# Editing a nanobody against a Pseudomonas PAAR motif family protein

Target, a PAAR motif family protein from Pseudomonas: MTRNDQPAKPEAIYRLATQGSRTRKGGVIRQASAPLTIMLDDGQIVRVAQTGDDAEYPDGSRAHIISGAGTQGQLQEQAVALVGSALSNGDEIIDTPQNTALISKRQGVPMADDFLTSVG

Starting nanobody, numbered sequentially: QVQLQESGGGLVQAGGSLRLSCAASGNISDDDDMGWYRQAPGKEREFVAGINNGAKLYADSVKGRFTISRDNAKNTVYLQMNSLKPEDTAVYYCAALFFFGGAAYWGQGTQVTVSS

Structure prediction before any mutation:
Amino acid sequence: MTRNDQPAKPEAIYRLATQGSRTRKGGVIRQASAPLTIMLDDGQIVRVAQTGDDAEYPDGSRAHIISGAGTQGQLQEQAVALVGSALSNGDEIIDTPQNTALISKRQGVPMADDFLTSVG
Amino acid sequence: QVQLQESGGGLVQAGGSLRLSCAASGNISDDDDMGWYRQAPGKEREFVAGINNGAKLYADSVKGRFTISRDNAKNTVYLQMNSLKPEDTAVYYCAALFFFGGAAYWGQGTQVTVSS
Repeated sequence: MTRNDQPAKPEAIYRLATQGSRTRKGGVIRQASAPLTIMLDDGQIVRVAQTGDDAEYPDGSRAHIISGAGTQGQLQEQAVALVGSALSNGDEIIDTPQNTALISKRQGVPMADDFLTSVG
Repeated sequence: QVQLQESGGGLVQAGGSLRLSCAASGNISDDDDMGWYRQAPGKEREFVAGINNGAKLYADSVKGRFTISRDNAKNTVYLQMNSLKPEDTAVYYCAALFFFGGAAYWGQGTQVTVSS
């Protein structure tokens, strides 16, 4: 009676940020440090970014990722970074070089209170 | 409404291999995230490997040695564990609808013991 093959429609999708992710103000995540990697369909392996990783800018300046998946996506001491993660200079991650790994916000399923909340 | 049954654990010598299986039943589709966590005595449960929206994700501690795969026709996820080390000794849990920090559904666990 309660069996349902159709999953809840996602309210939002947040792709995982990785080495190579780009920010709105032209930053790039050159060195990602999460203890987690993604194997892409073509066999390439990319490292997941986490809170605390730096974006590097063409002028040589840096800012660090200050929000991510929170305790919902915590890996050790830090959380998985996402498209939508904020940076310490007010910038935001807007793109990532992979289109498969993601976190879904599903209807009726709350995200953790600290999801995409700045960590200071 | 999702039930997970692990199998394939056991005792193996260092350098050896094991293949874990997790059969899923209930209200789950082949699009749903599935993966493996493990817990060694006195330690917190940690993510090992998962299939997330078709992408395969691996913790650093197992990258290059473990391979996750899925047989959608059987609703079964496999963990091929090669080059096993004593530090891989743990109870391995299948998980469904996982979010790295946890999952909505858990199996009962299967013991893997790697002797030196």

All structures and outcomes here come from computational predictions of the binding interface, not from measurements.

## Round 1: Ser27 and Asp53

Problem: The binder's Asn27 (CDR1) rests on target Asn4, while its Asn53 (CDR2) hydrogen-bonds to target Thr100's backbone and touches Leu102. Can you assess whether serine in place of Asn27 and aspartate in place of Asn53 make a better or worse binder?

Solution: Neither; predicted binding stays comparable, and the starting design stands. Ser27 only grazes the target and Asp53 makes no lasting contact, so the original contacts seem dispensable.

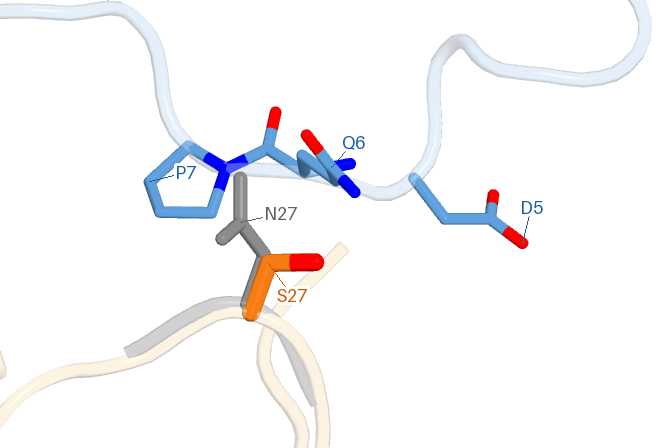
Serine in place of Asn27 near target Asp5, Gln6 and Pro7, with the old binder overlaid on the new pose (old side chain gray, new orange, target blue). Throughout, dashed lines are the polar contacts of just the one model drawn; the description keeps to bonds found in a majority of the models.

## Round 2: Leu58, Asp99 and Val101

Problem: The binder's Tyr58 (CDR2) pairs backbones with target Thr37 and touches Met39. In its CDR3, Phe99 leans on target Gln72, and Gly101 pairs backbones with that residue. Identify the impact of leucine in place of Tyr58, aspartate in place of Phe99 and valine in place of Gly101.

Solution: Predicted binding strength decreases, so the edits are dropped. Asp99 hydrogen-bonds to target Gln72, but Leu58 loses the Met39 contact and Val101 loses its backbone pairing. Branched valine may suit this loop poorly, though no edit is isolated.

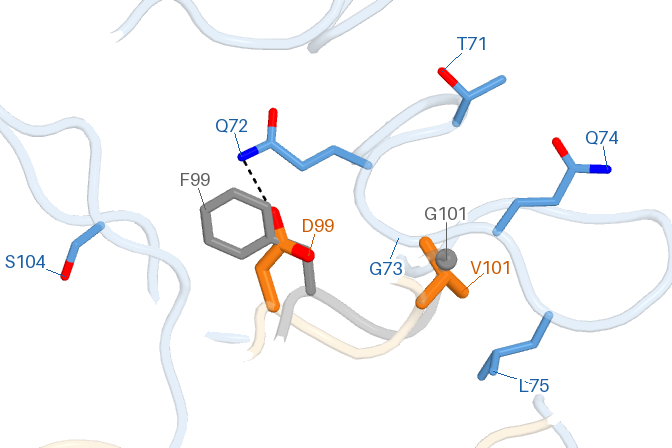
Valine in place of Gly101 and aspartate in place of Phe99, near target Gln72, Gly73 and Gln74.

## Round 3: Gln52 and Ser101

Problem: The binder's Asn52 (CDR2) hydrogen-bonds to target Leu102's backbone, and its Gly101 pairs with target Gln72. With glutamine in place of Asn52 and serine in place of Gly101, would binding get stronger?

Solution: Yes, it is predicted to, making this the best design so far. The longer Gln52 keeps its bond and settles against target Ala101 and Leu102. Ser101 keeps its pairing, while its hydroxyl bonds to the target backbone at Thr71 and Gln72. Either edit may help by adding contacts while preserving existing ones.

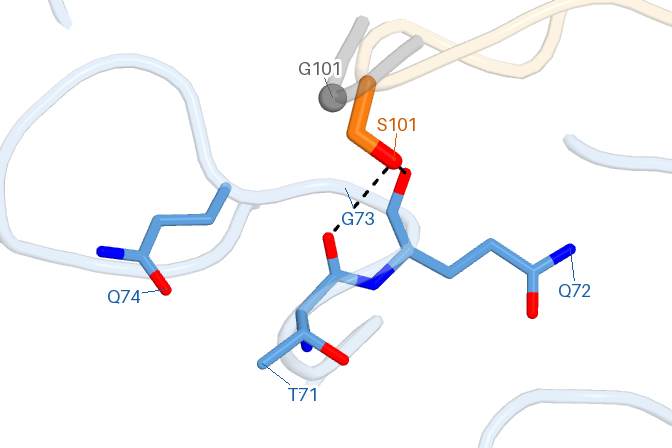
Serine in place of Gly101, beside target Thr71 to Gln74.

## Round 4: Ser102

Problem: The binder's Gly102 (CDR3) has no lasting target contact. Is serine in place of Gly102 predicted to strengthen or weaken binding?

Solution: Neither; predicted binding stays about the same, and the edit is set aside. Serine merely brushes target Gln72, probably too lightly to matter.

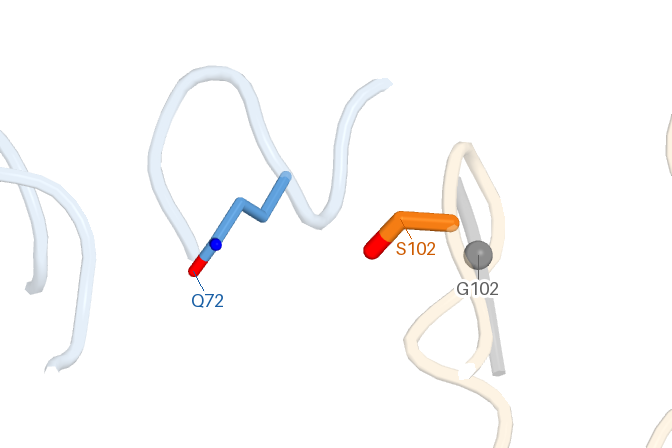
Serine in place of Gly102, near target Gln72.

## Round 5: Asn99

Problem: The binder's Phe99 lies against target Gln72. With asparagine in place of Phe99, would the complex be more or less stable?

Solution: About equally stable in the model, so Phe99 stays. Asparagine touches target Ile103 and hydrogen-bonds to Ser104's backbone, apparently an even trade for the ring.

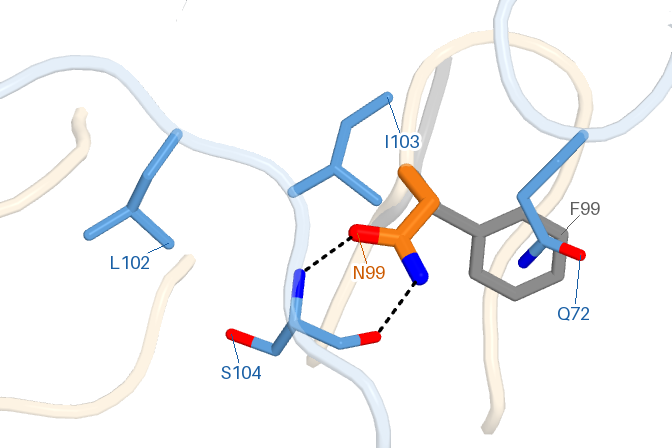
Asparagine in place of Phe99, near target Gln72, Ile103 and Ser104.

## Round 6: Leu52, Gly53 and Thr56

Problem: In the binder's CDR2, Gln52, Asn53 and Lys56 bond to the target backbone at Leu102, Thr100 and Met39, respectively. Do leucine in place of Gln52, glycine in place of Asn53 and threonine in place of Lys56 make a better or worse binder?

Solution: A far worse binder, by prediction, and it is discarded. Thr56 still holds target Met39, but Leu52 and Gly53 lack polar side chains. Losing both of their hydrogen bonds may be the cost.

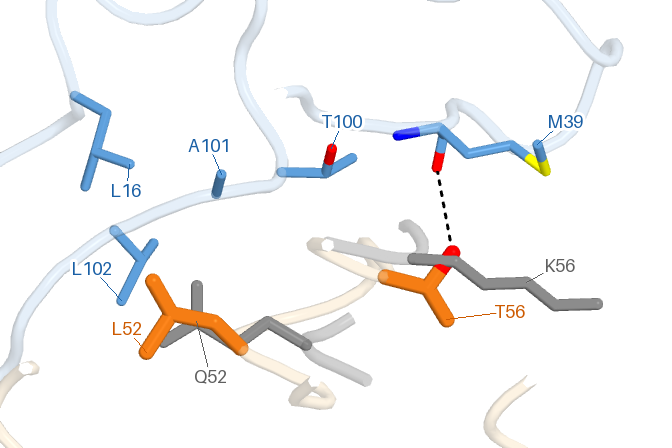
Leucine in place of Gln52 and threonine in place of Lys56, near target Leu16, Met39 and Leu102.

## Round 7: Tyr55 and Leu56

Problem: The binder's Ala55 (CDR2) skims target Ile38, Met39 and Thr100, and its Lys56 pairs backbones with Met39. Identify the impact of tyrosine in place of Ala55 and leucine in place of Lys56.

Solution: Predicted binding strength falls sharply, and neither edit is kept. No reliable pose emerges, so contacts cannot explain the loss. Crowding by tyrosine is one possibility.

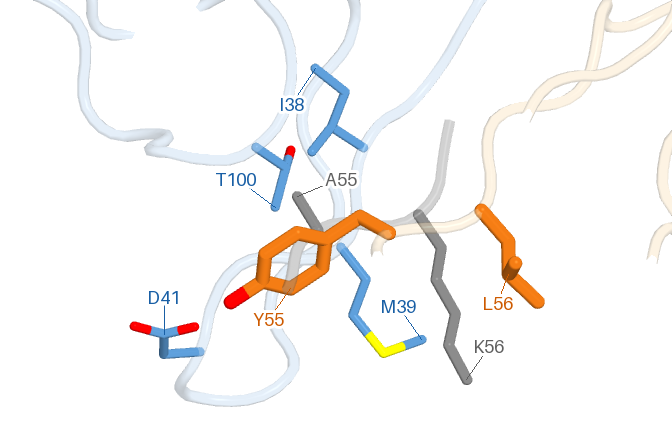
Tyrosine in place of Ala55 and leucine in place of Lys56, with target Ile38, Met39 and Thr100.

## Round 8: Ile59, Ile97 and Leu105

Problem: The binder's Ala59 (CDR2) grazes target Pro35 and Leu36. Its Leu97 and Tyr105 (CDR3) touch target Pro7, with Leu97 also reaching Arg106. Would isoleucine in place of both Ala59 and Leu97, plus leucine in place of Tyr105, strengthen binding?

Solution: No, predicted binding stays about the same, and the edits are left behind. Ile59 still only grazes, Ile97 retains just target Pro7, and Leu105 loses contact. The lost contacts probably contribute little.

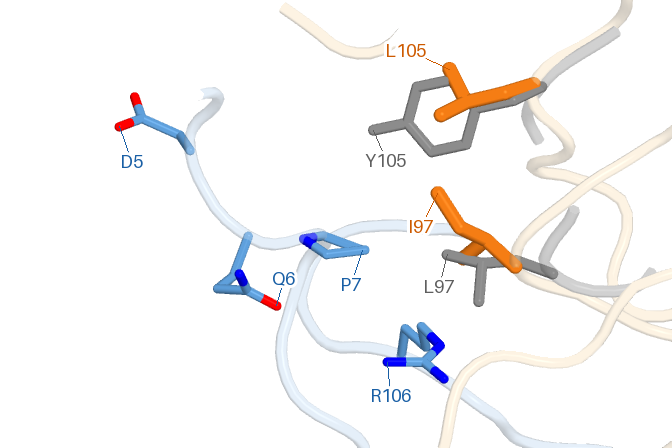
Isoleucine in place of Leu97 and leucine in place of Tyr105, near target Pro7 and Arg106.

## Round 9: Phe52, Phe56 and Ile100

Problem: The binder's Gln52 and Lys56 bond to target Leu102 and Met39, while its Phe100 (CDR3) nestles against target Leu16, Leu36 and Ile103. Is phenylalanine in place of both Gln52 and Lys56, with isoleucine in place of Phe100, predicted to strengthen or weaken binding?

Solution: Predicted to weaken it greatly, so the variant is dropped. Phe56 keeps the backbone pairing, but Phe52 loses its hydrogen bond and Ile100 moves to target Gly73, Leu75 and Val80. Leaving the original hydrophobic patch plausibly contributes.

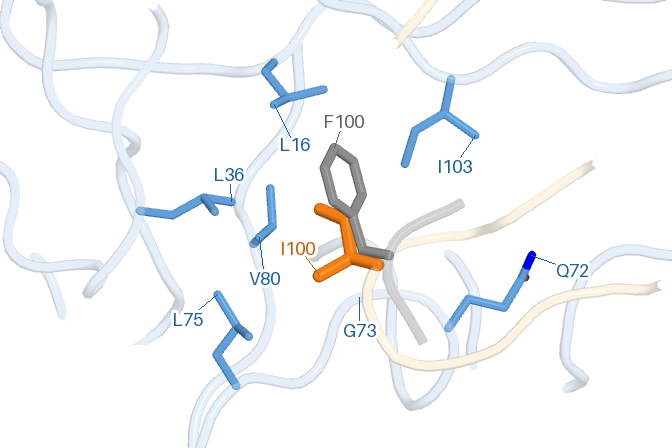
Isoleucine in place of Phe100, among target Leu16, Leu36, Leu75, Val80 and Ile103.

## Round 10: Lys52 and Gln55

Problem: The binder's Gln52 bonds to target Leu102, and its Ala55 skims target Met39. With lysine in place of Gln52 and glutamine in place of Ala55, would the complex be more or less stable?

Solution: Much less stable in the model, and the edits are dropped. Lys52 bonds to target Thr100 and Gln55 to target Asn99, but the pose shifts and the binder's Asn53 loses Thr100. The longer side chains may displace the loop.

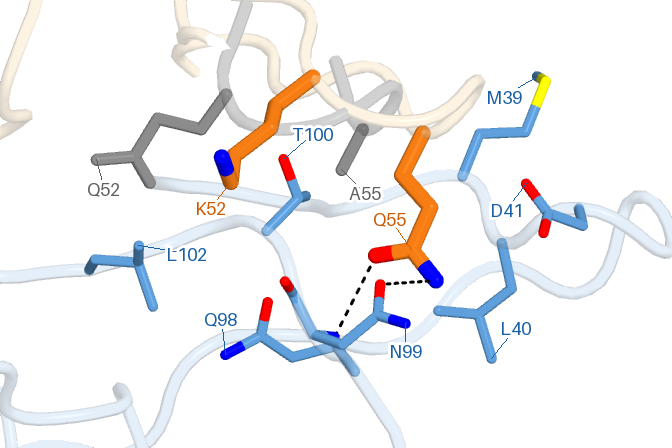
Glutamine in place of Ala55 and lysine in place of Gln52, near target Leu40, Asn99, Thr100 and Leu102.

## Round 11: Phe58

Problem: The binder's Tyr58 pairs backbones with target Thr37. Does phenylalanine in place of Tyr58 make a better or worse binder?

Solution: Neither; predicted binding is comparable, and tyrosine stays. The pairing survives, suggesting that the hydroxyl is unnecessary.

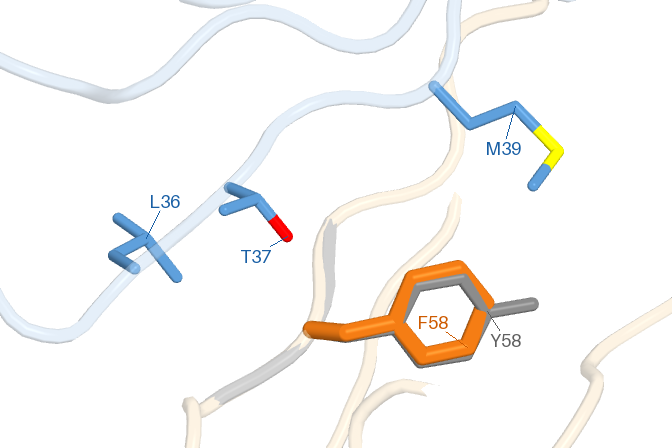
Phenylalanine in place of Tyr58, beside target Thr37 and Met39.

## Round 12: Glu57

Problem: The binder's Leu57 (CDR2) sits against target Leu36, Ile38 and Ala101. Identify the impact of glutamate in place of Leu57.

Solution: Predicted binding strength drops steeply, so leucine stays. The variant has no reliable pose. A charge among these nonpolar side chains would probably shed water without gaining a partner.

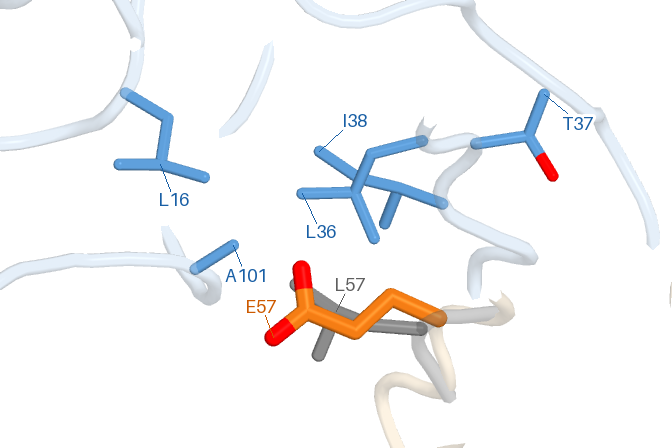
Glutamate in place of Leu57, overlaid on the earlier pose with target Leu36, Ile38 and Ala101.

## Round 13: Ser52 and Arg53

Problem: The binder's Gln52 and Asn53 bond to target Leu102 and Thr100. With serine in place of Gln52 and arginine in place of Asn53, would binding get stronger?

Solution: No, it is predicted to weaken, and both edits are dropped. Ser52 keeps its hydrogen bond but loses glutamine's packing, while Arg53 trades target Thr100 for contact with Leu102. Either change could be responsible.

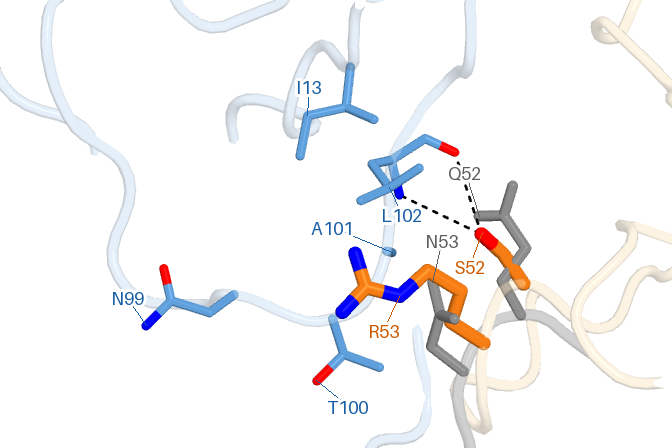
Serine in place of Gln52 and arginine in place of Asn53, near target Thr100, Ala101 and Leu102.

## Round 14: Asp104

Problem: The binder's Ala104 (CDR3) makes no lasting target contact. Is aspartate in place of Ala104 predicted to strengthen or weaken binding?

Solution: Predicted to strengthen it, and this becomes the best design so far. Aspartate forms a salt bridge with target Arg106. The gain likely comes from giving an idle position a charge that complements its neighbour.

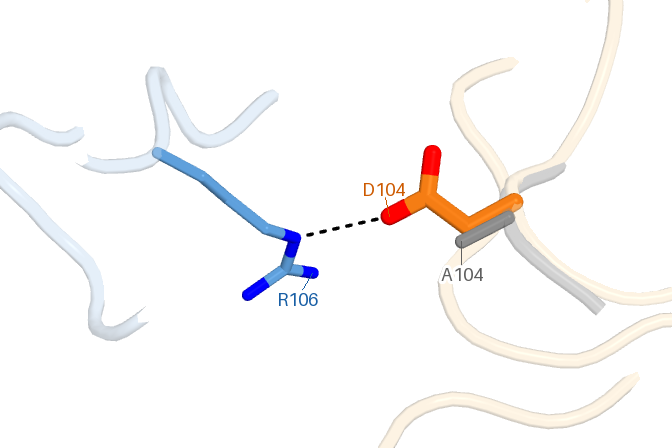
Aspartate in place of Ala104, with target Arg106.

## Round 15: Leu53 and Glu57

Problem: The binder's Asn53 bonds to target Thr100, and its Leu57 touches target Leu36 and Ile38. With leucine in place of Asn53 and glutamate in place of Leu57, would the complex be more or less stable?

Solution: Far less stable by prediction, with no dependable pose, so neither edit is kept. Glu57 alone has this effect in round 12, leaving Leu53's role unknown.

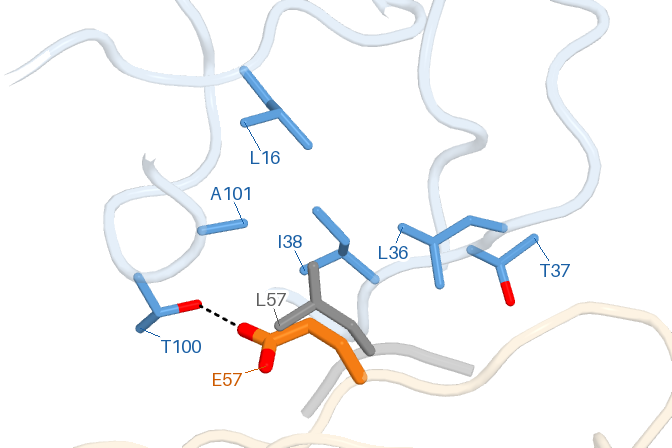
Glutamate in place of Leu57, with target Leu16, Leu36 and Ile38.

## Round 16: Lys32, Lys54 and Ala57

Problem: The binder's Asp32 (CDR1) has no lasting contact, its Gly54 (CDR2) brushes target Asp41, and its Leu57 touches target Leu36 and Ile38. Does lysine in place of both Asp32 and Gly54, with alanine in place of Leu57, make a better or worse binder?

Solution: A much worse predicted binder, which is discarded. The pose shifts, neither lysine forms a salt bridge, and Ala57 reaches only target Leu36. An underfilled hydrophobic patch is a plausible cause, though the lysines may share the blame.

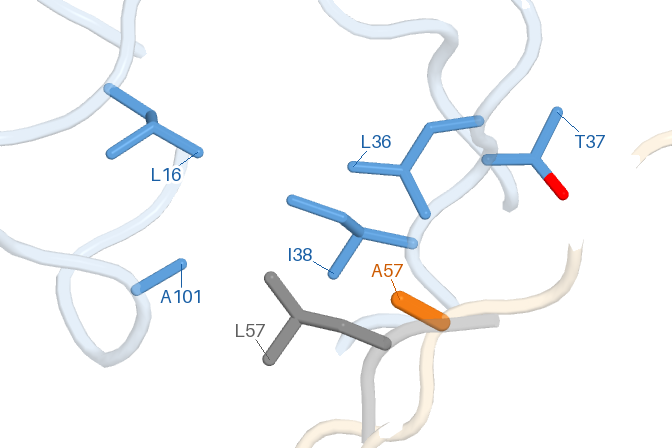
Alanine in place of Leu57, near target Leu36 and Ile38.

## Round 17: Arg101

Problem: The binder's Ser101 hydrogen-bonds along the target backbone from Thr71 to Gln74. Identify the impact of arginine in place of Ser101.

Solution: Predicted binding strength decreases, so serine stays. Arginine keeps the backbone pairing with target Gln72 and lies against Thr71 and Gln74, but the side-chain hydrogen bonds vanish. A short hydroxyl group seems to fit this loop better.

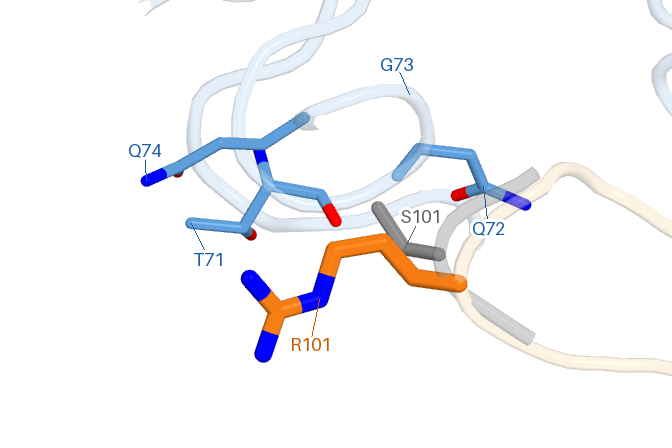
Arginine in place of Ser101, beside target Thr71 to Gln74.

## Round 18: Arg97, Asn99 and Ser102

Problem: The binder's Leu97 touches target Pro7 and Arg106, its Phe99 leans on target Gln72, and its Gly102 has no lasting contact. Would arginine in place of Leu97, asparagine in place of Phe99 and serine in place of Gly102 strengthen binding?

Solution: Yes, stronger binding is predicted, and all three edits are kept. Arg97 still touches target Pro7 and bonds through its backbone to Arg106. Asn99 bonds to target Gln72 and Ser104, and Ser102 to Gln72. Asn99 and Ser102 each change little alone on an earlier design, so the gain may reflect Arg97 or a cooperative hydrogen-bond network.

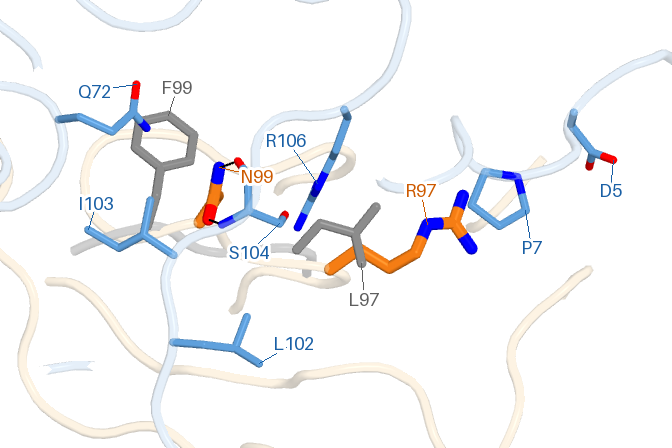
Asparagine in place of Phe99 and arginine in place of Leu97, near target Pro7, Gln72, Ser104 and Arg106.

## The resulting design

The best design overall comes from round 18 and carries Gln52, Arg97, Asn99, Ser101, Ser102 and Asp104. It is predicted to bind far better than the start, with a confidently modelled interface.

Its sequence: QVQLQESGGGLVQAGGSLRLSCAASGNISDDDDMGWYRQAPGKEREFVAGIQNGAKLYADSVKGRFTISRDNAKNTVYLQMNSLKPEDTAVYYCAARFNFSSADYWGQGTQVTVSS

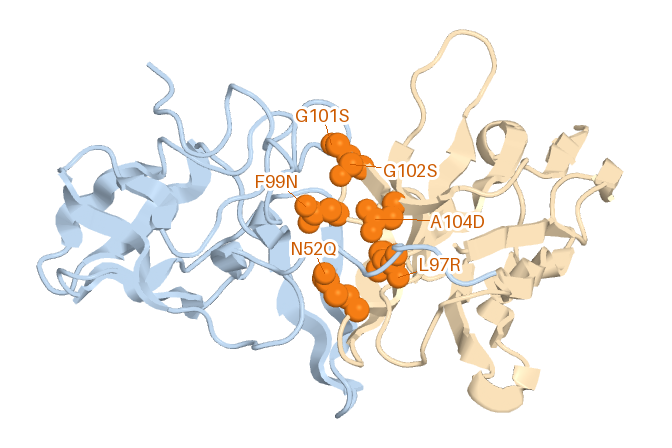
The whole final complex, with the target pale blue, the binder pale orange and side chains that differ from the start as orange spheres.

## What this target wants

The predictions favor a hydrophobic center, with the binder's Leu57 and Phe100 against the patch around target Leu36. Beside it, the backbones of binder residues 56, 58 and 60 pair with target Met39, Thr37 and Pro35, and the binder's Asp60 forms a salt bridge with target Arg47.

Around that center, the predictions favor polar side chains that reach the target backbone: the binder's Gln52 at target Leu102, and its Ser101 at target Thr71 and Gln72. Aspartate at binder position 104 complements target Arg106, while Arg97, Asn99 and Ser102 are favored as a set.

The clearest things to avoid are glutamate at binder position 57 and arginine at 101. Shrinking Leu57 or Phe100, enlarging Ala55, and putting hydrophobic residues at 52 also look unfavorable, though that evidence comes only from combined edits.